The target is a GNAT family N-acetyltransferase.

Target sequence: MFIRSERLFLRPGWPEDWQELLARIADESVVKNLAKVPWPYTAEDARWFASQPQHPRCPHFFVTLPSSSEPAKIIGCVGLGEDEGEVELGYWFSRDYWGHGYATEAARAVLRLAKVLGHRELVAGHFIDNPASGAVLRKAGFTPTGKLRRRFSLSRGYETQSVEHRIVLGEPSDCDGGGDDDLAPMRAA

Starting minibinder: MKIKTVEDLKEYIKENKEELGEDYKFFLENAEGLLPKGDAYILIAENFSRKGFEIINKVLAEYLKSK

In silico complex, binder last:
């Protein structure tokens, strides 16, 4: 399963992507915002993630930016996963690609897929020290629940507060938001 | 080649049929969804090759620059 958005091509990972994945994600400022990603991030971690099979109900995508002069660049990742019996949207972008609205565009694309897959509700969250991710989620149509959730961060080695968000997808004609995000978006997974 | 329409993209896909191999049918059938129209388009296939992706991605980048 693949998604074409205005600027982005969202595709499954291939095993040989691991080197580019490593180059894009091995940045502590990126990884510290993710709950389930270790630091330091190793070649073995990249090889493992690039080789993960797609789950038909909860797929994940490498976010690629088309280029006419070289192969498309991997600029981040976006996807769905299960967390404590709920379907959660997660994403990260390489720091060089923050502030262009890519995270919002990618999140909206995956929300459209989630509706097609029959998900009625998604959750998402971000660590409290990453408010830019909250802005992305709200622009994509998520609503903060008002709850804080303690969540372990592999990269930090401790629990910290995550700001909980939800979106109701409901019936096929449910809400879509307009707008763009100029901030560097990161989220807790 | 310059791609401005879905018909231009279909012609490009046909011209690269041999190189696209098993991906040819997928890209031809989904040509409308490959050109950006402001909305996200979901493309359903089990998989496609890195080679096929690179062939298509190059022309999509040129299309985006010309918009």
């Amino acid at each position: 399963m693949f998604i074409r958005s205005e600027r982005l091509f969202l595709r499954p990972g291939w095993p040989e992507d691991w080197q580019e994945l490593l180059a894009r994600i091995a940045d502590e400022s990126v990884v510290k915002n993710l709950a389930k990603v270790p630091w330091p991030y190793t070649a073995e971690d990249a090889r493992w993630f690039a080789s993960q099979p797609q789950h038909p109900r909860c797929p994940h995508f490498f976010v690629t930016l088309p280029s006419s002069s070289e192969p498309a660049k991997i600029i981040g990742c976006v996807g769905l996963g299960e967390d404590e019996g709920e379907v959660e949207l997660g994403y990260w972008f390489s720091r060089d690609y923050w502030g262009h609205g890519y995270a919002t565009e990618a999140a909206r694309a995956v929300l459209r897929l989630a509706k097609v897959l029959g998900h009625r509700e998604l959750v998402a969250g971000h660590f409290i020290d990453n408010p830019a991710s909250g802005a992305v989620l709200r622009k994509a149509g998520f609503t903060p629940t008002g709850k804080l959730r303690r969540r372990f961060s592999l990269s930090r080695g401790y629990e910290t507060q995550s700001v909980e968000h939800r979106i109701v997808l409901g019936e096929p004609s449910d809400c879509d938001g307009g707008g763009d995000d100029d901030l560097a978006p990161m989220r807790a997974a | 080649m310059k791609i401005k329409t879905v018909e231009d993209l279909k012609e490009y896909i046909k011209e690269n049929k041999e190189e696209l191999g098993e991906d040819y049918k997928f890209f031809l059938e989904n040509a409308e969804g490959l050109l950006p129209k402001g909305d996200a388009y979901i493309l359903i296939a089990e998989n496609f090759s890195r080679k096929g992706f690179e062939i298509i991605n190059k022309v999509l980048a040129e299309y985006l620059k010309s918009k």

However plausible they look, all the structures and binding effects here are computed, not measured.

Round 1 mutates the binder with Ser49Val and Ala61Leu, and the result ranks far worse than the starting design. Ala61, in the binder's third helix, sits against the target's Pro66, Ser67 and Ser68, while Ser49 only grazes target Trp14. Leucine may be too bulky here, but the variant has no reliable pose to check.

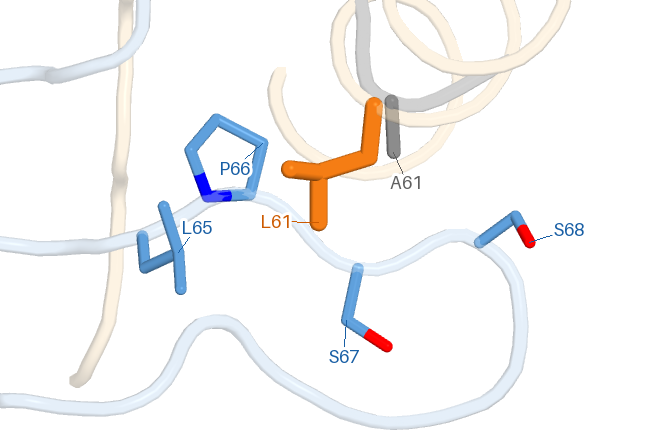
Ala61Leu, laid onto the earlier pose near target Pro66, Ser67 and Ser68, with old side chains gray, new ones orange and target residues blue. In every panel, a dashed line is a polar contact in that particular model; a bond that most other predictions lack is treated as absent in the text.

In round 2, Ala45Ser and Leu64Met give a predicted gain and become part of the incumbent, the best design so far. The serine touches target Phe2 more lightly than alanine did, and methionine keeps leucine's contact with target Arg7. A new hydrogen bond from binder Glu62 to target Ser68 may help.

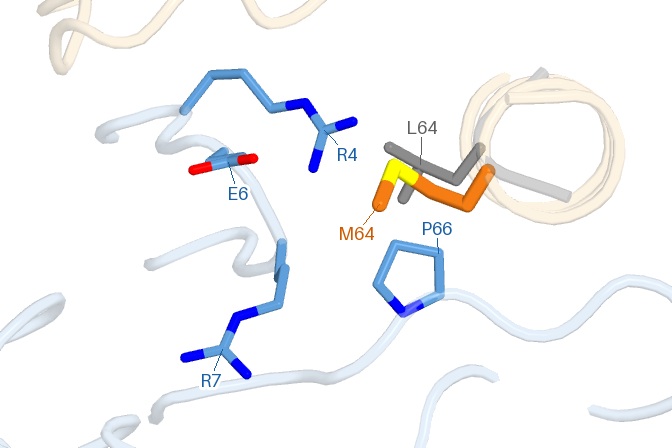
Leu64Met beside target Arg7 and Pro66.

Round 3 pairs Tyr41Val with Arg50Tyr and yields a poorer predicted binder. Valine preserves the backbone hydrogen bond between the binder's strand and target Arg4. Tyr50 still meets target Trp14 but lacks arginine's salt bridges to Glu16 and Asp17, the likelier cost.

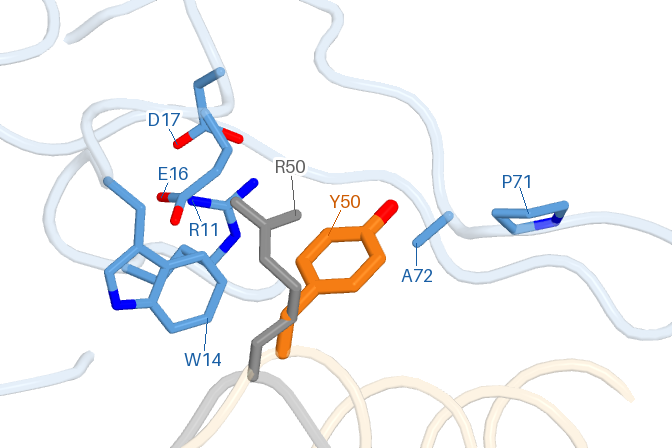
Arg50Tyr near target Trp14, Glu16 and Asp17.

Tyr41Gln and Ile42Lys, in round 4, bring a large predicted loss. Ile42 lay against the target's hydrophobic Met1, Leu113 and Val116, a poor setting for a charge, and lysine leaves that patch. The strand's backbone hydrogen bonds to target Phe2 and Arg4 disappear too.

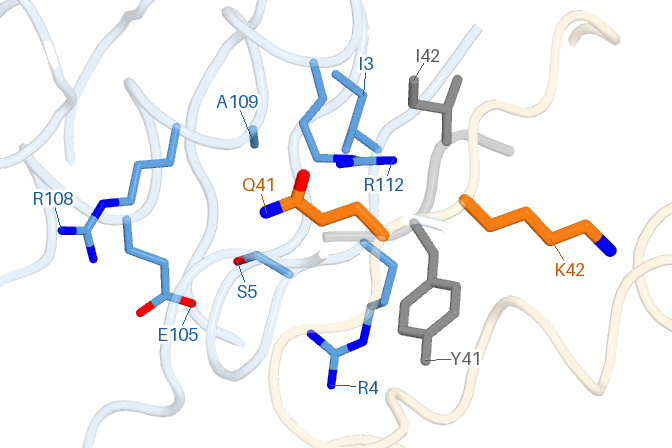
Tyr41Gln and Ile42Lys near target Arg4, Ser5, Ala109 and Arg112.

Round 5 tries Arg50Ile alone, which is computed to be strongly unfavorable. Isoleucine still touches target Trp14 and Glu16 but cannot form salt bridges with Glu16 and Asp17. Those charge pairs apparently outweigh any repulsion between the binder's arginine and nearby target Arg11.

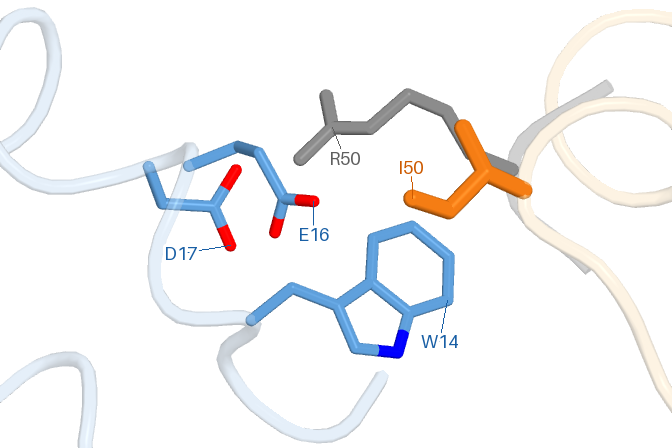
Arg50Ile with target Trp14, Glu16 and Asp17.

With Asp39Glu and Asn57Arg, round 6 ranks far worse. Glu39 gains a salt bridge to target Arg112, but Arg57 loses asparagine's contact with target Pro66, and binder Glu54 lets go of target Pro71 and Ala72. The long arginine may unsettle the third helix along this target loop.

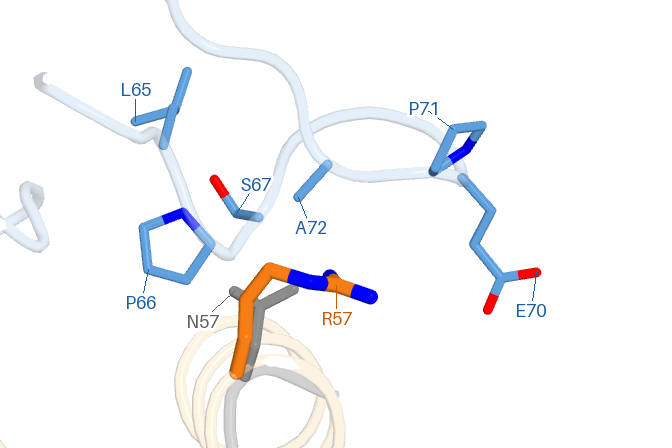
Asn57Arg beside target Pro66, Pro71 and Ala72.

Round 7's Glu29Asp leaves predicted binding essentially unchanged, and the incumbent stays. Neither acidic side chain, in the binder's second helix, makes lasting contact with the target.

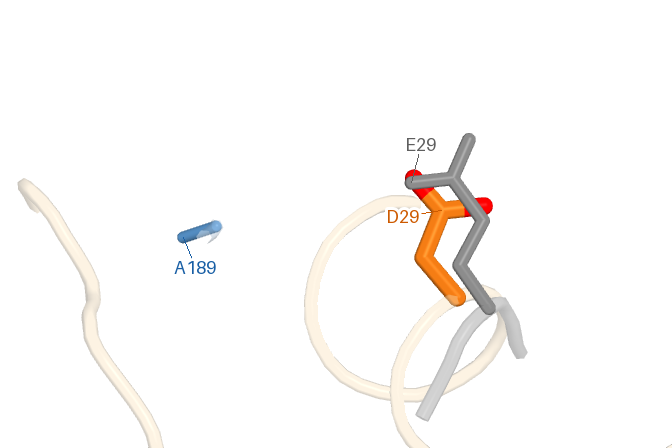
Glu29Asp with target Ala189.

Round 8 combines Phe26Tyr, Gly33Phe and Leu60Gln for a predicted loss. Position 26 stays off the interface, and 33 only brushes target Arg4. Gln60 hydrogen-bonds to the target backbone at Ser5, Glu6 and Leu8, but gives up leucine's contact with Phe9, as does binder Leu34. Covering that ring may matter more than adding polar bonds.

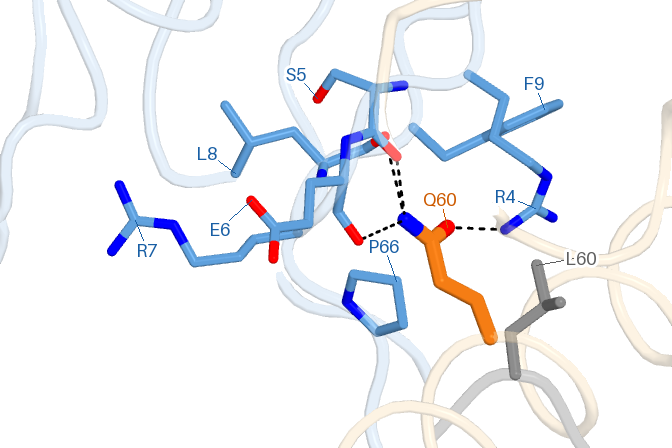
Leu60Gln among target Ser5, Glu6, Leu8 and Phe9.

Phe48Ile, in round 9, makes a better predicted binder and is carried forward. Both loop side chains rest on target Phe2, but binder Phe53 now reaches it too, while losing target Ala72. Perhaps the smaller isoleucine makes room for its neighbor.

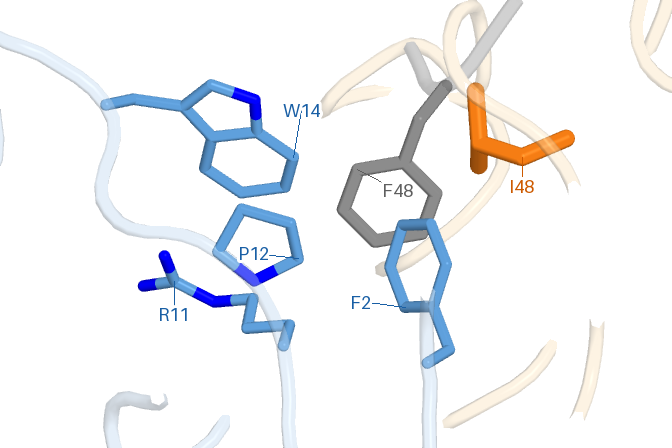
Phe48Ile near target Phe2 and Trp14.

Round 10 introduces Lys37Asp and Val59Ala, which rank better and are kept. Neither position holds a steady contact with the target before or after, so the contacts do not explain the gain.

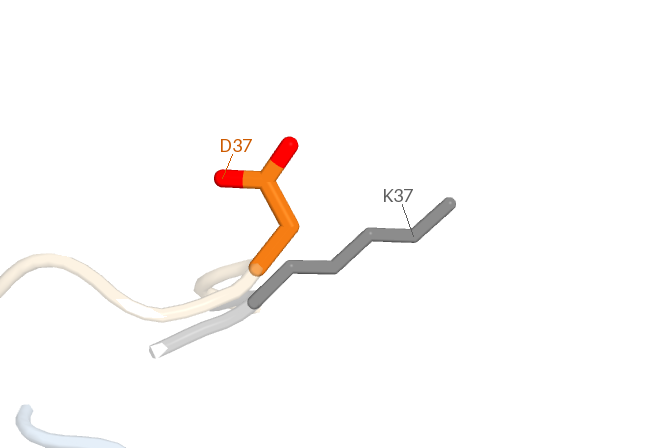
Lys37Asp, with no target residue close enough to draw.

In round 11, Tyr41Glu, Leu60Ile and Met64Leu are computed to be favorable, and all join the incumbent. Glu41 retains the backbone bond to target Arg4, and Ile60 retains contact with target Arg4, Phe9 and Pro66. The restored Leu64 touches target Pro66 as well as Arg7. The fit may be snugger, though no single mutation can be credited.

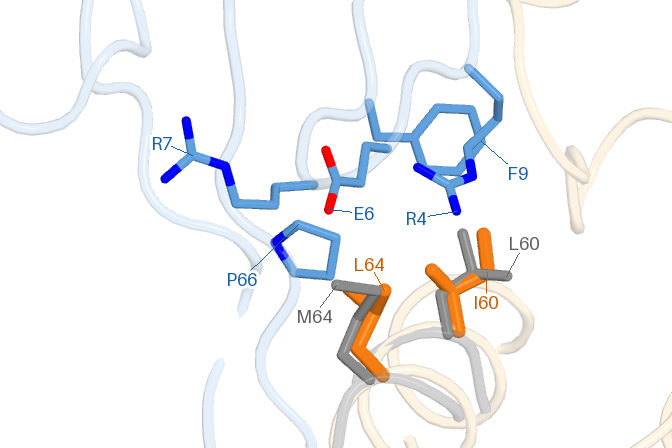
Leu60Ile and Met64Leu near target Arg7, Phe9 and Pro66.

Arg50Tyr, Lys58Asn and Ile60Phe make round 12 a much poorer predicted binder. The salt bridges to target Glu16 and Asp17 vanish again, Asn58 loses target Ser68, and Phe60 keeps target Phe9 but not Arg4 or Pro66. The damage could be shared, although round 5 suggests that losing Arg50 would suffice.

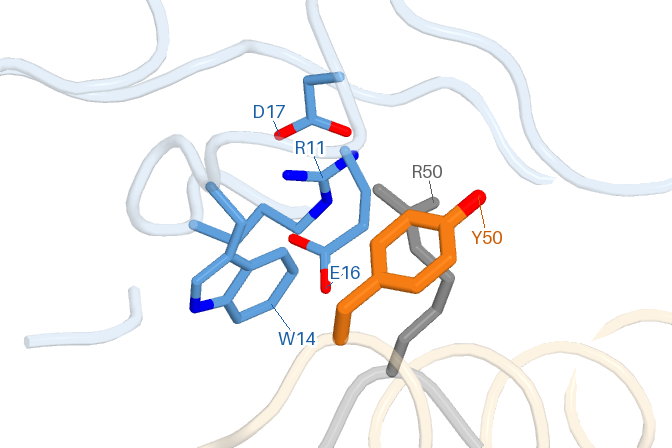
Arg50Tyr near target Arg11, Trp14, Glu16 and Asp17.

Round 13 brings Leu34Tyr, Ala40Glu and Leu64Met, and a large predicted loss. Tyr34 and Met64 keep their predecessors' contacts, but Glu40 loses alanine's fit against target Ser5 and Ala109. The pose shifts, breaking the salt bridge that binder Asp39 now makes with target Arg112. Position 40 may have little room to spare.

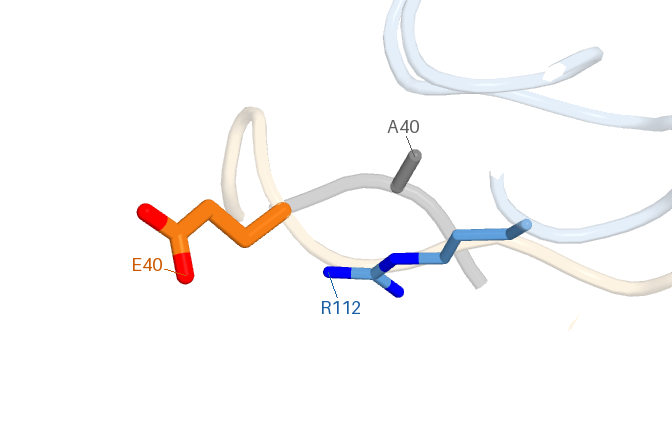
Ala40Glu beside target Arg112, with the old binder laid onto the new pose.

Pro36Ala with Glu54Asp ranks worse in round 14. Ala36 keeps proline's contact with target Arg4 but not Ser5. Aspartate, one carbon shorter than glutamate, seems unable to lie against target Pro71 or hydrogen-bond to the Ala72 backbone.

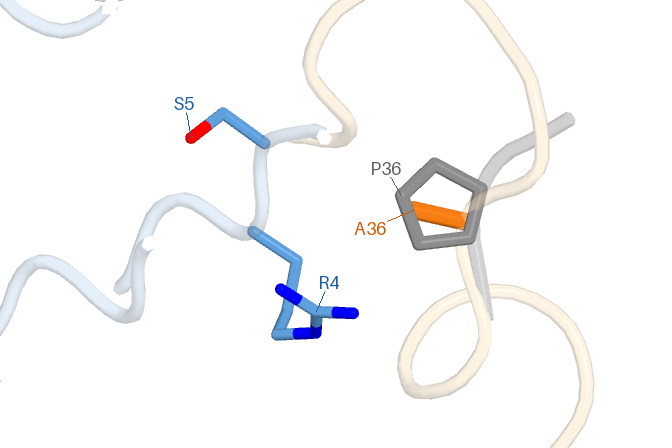
Pro36Ala beside target Arg4 and Ser5.

Round 15, with Ile42Val and Phe53Glu, is computed to be highly unfavorable. Valine holds target Leu113 but drops Met1, Arg112 and Val116. Glu53 gains a salt bridge to target Arg11 while losing Phe2 and Ala72, and its charge probably suits the aromatic Phe9 and Trp14 poorly.

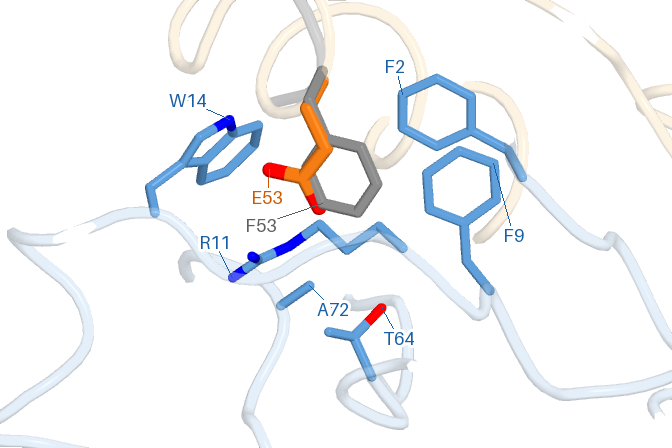
Phe53Glu among target Phe2, Phe9, Arg11 and Trp14.

Leu34Tyr and Phe53Trp rank far worse in round 16. Tryptophan keeps all of phenylalanine's partners and adds target Thr64, but Tyr34 lacks leucine's backbone bond to target Arg4, and binder Glu54 loses its bond to target Ala72. Either larger ring could be displacing its neighbors.

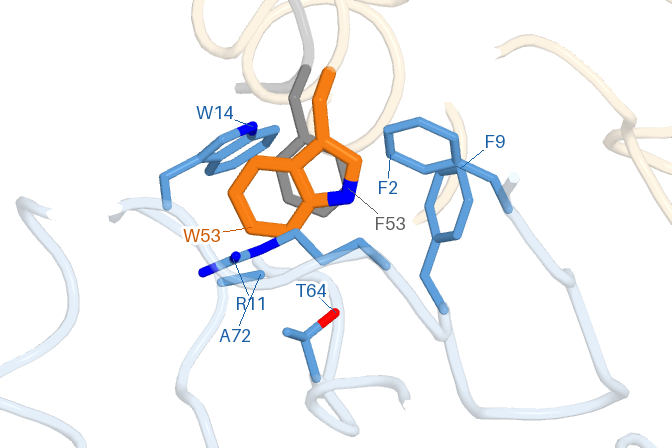
Phe53Trp near target Phe9, Trp14 and Thr64.

Round 17 tests Leu43Thr, a predicted loss. Threonine keeps both the backbone bond and the contact with target Phe2, but binder Phe53 no longer reaches that ring. The larger, more hydrophobic leucine probably helps hold this cluster together.

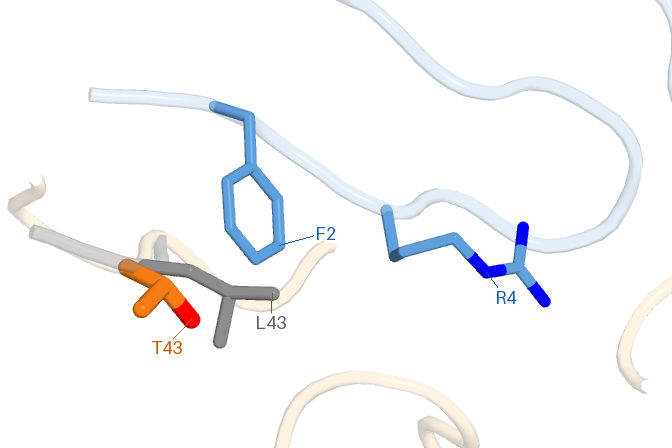
Leu43Thr beside target Phe2 and Arg4.

In round 18, Glu41Trp and Phe53Ala produce a far poorer predicted binder. The backbone bond from position 41 to target Arg4 survives. Alanine, however, only skims target Phe9 and Trp14, and binder Leu34 and Ile60 also lose Phe9, suggesting that Phe53 supports the surrounding packing.

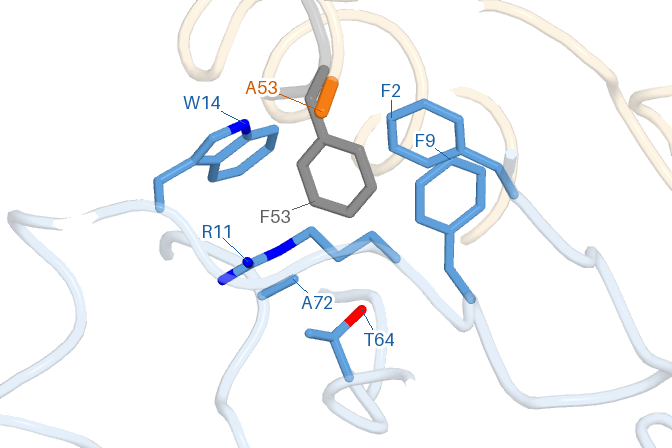
Phe53Ala among target Phe2, Phe9 and Trp14.

The best design overall is the incumbent from round 11, which ranks far better than the start and has a confidently predicted interface. It carries Lys37Asp, Tyr41Glu, Ala45Ser, Phe48Ile, Val59Ala and Leu60Ile.

Final sequence: MKIKTVEDLKEYIKENKEELGEDYKFFLENAEGLLPDGDAEILISENISRKGFEIINKAIAEYLKSK

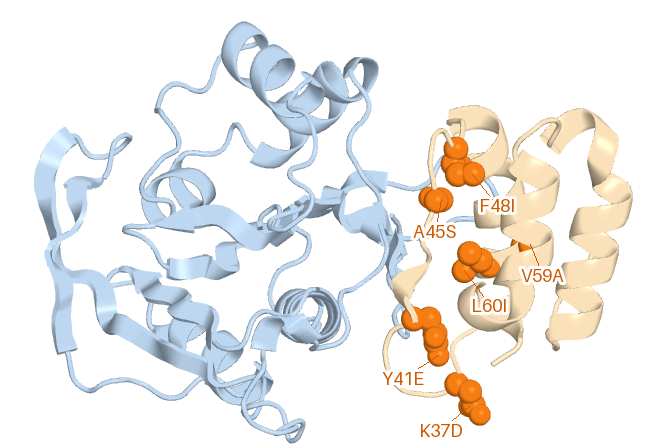
The final complex, with the target pale blue, the binder pale orange and side chains that differ from the start as orange spheres.

The predictions favor a binder strand that pairs with the target's backbone at Phe2 and Arg4. Binder position 41 keeps its backbone bond with quite different side chains, while 42 appears to need isoleucine's hydrophobic reach to target Leu113 and Val116. The target's aromatic Phe2, Phe9 and Trp14 are best covered by binder Phe53 and the aliphatic Leu34, Leu43, Ile48 and Ile60.

Around this core, the predictions favor binder Arg50 facing target Glu16 and Asp17, the clearest preference isolated by one mutation. With less certainty, they favor keeping binder Pro36, small residues at 40 and 61, and Glu54 and Asn57 along the target loop from Pro66 to Ala72. Avoid removing the charge at 50, placing charges or oversized rings in the hydrophobic patches, or trading their packing for an extra hydrogen bond or salt bridge.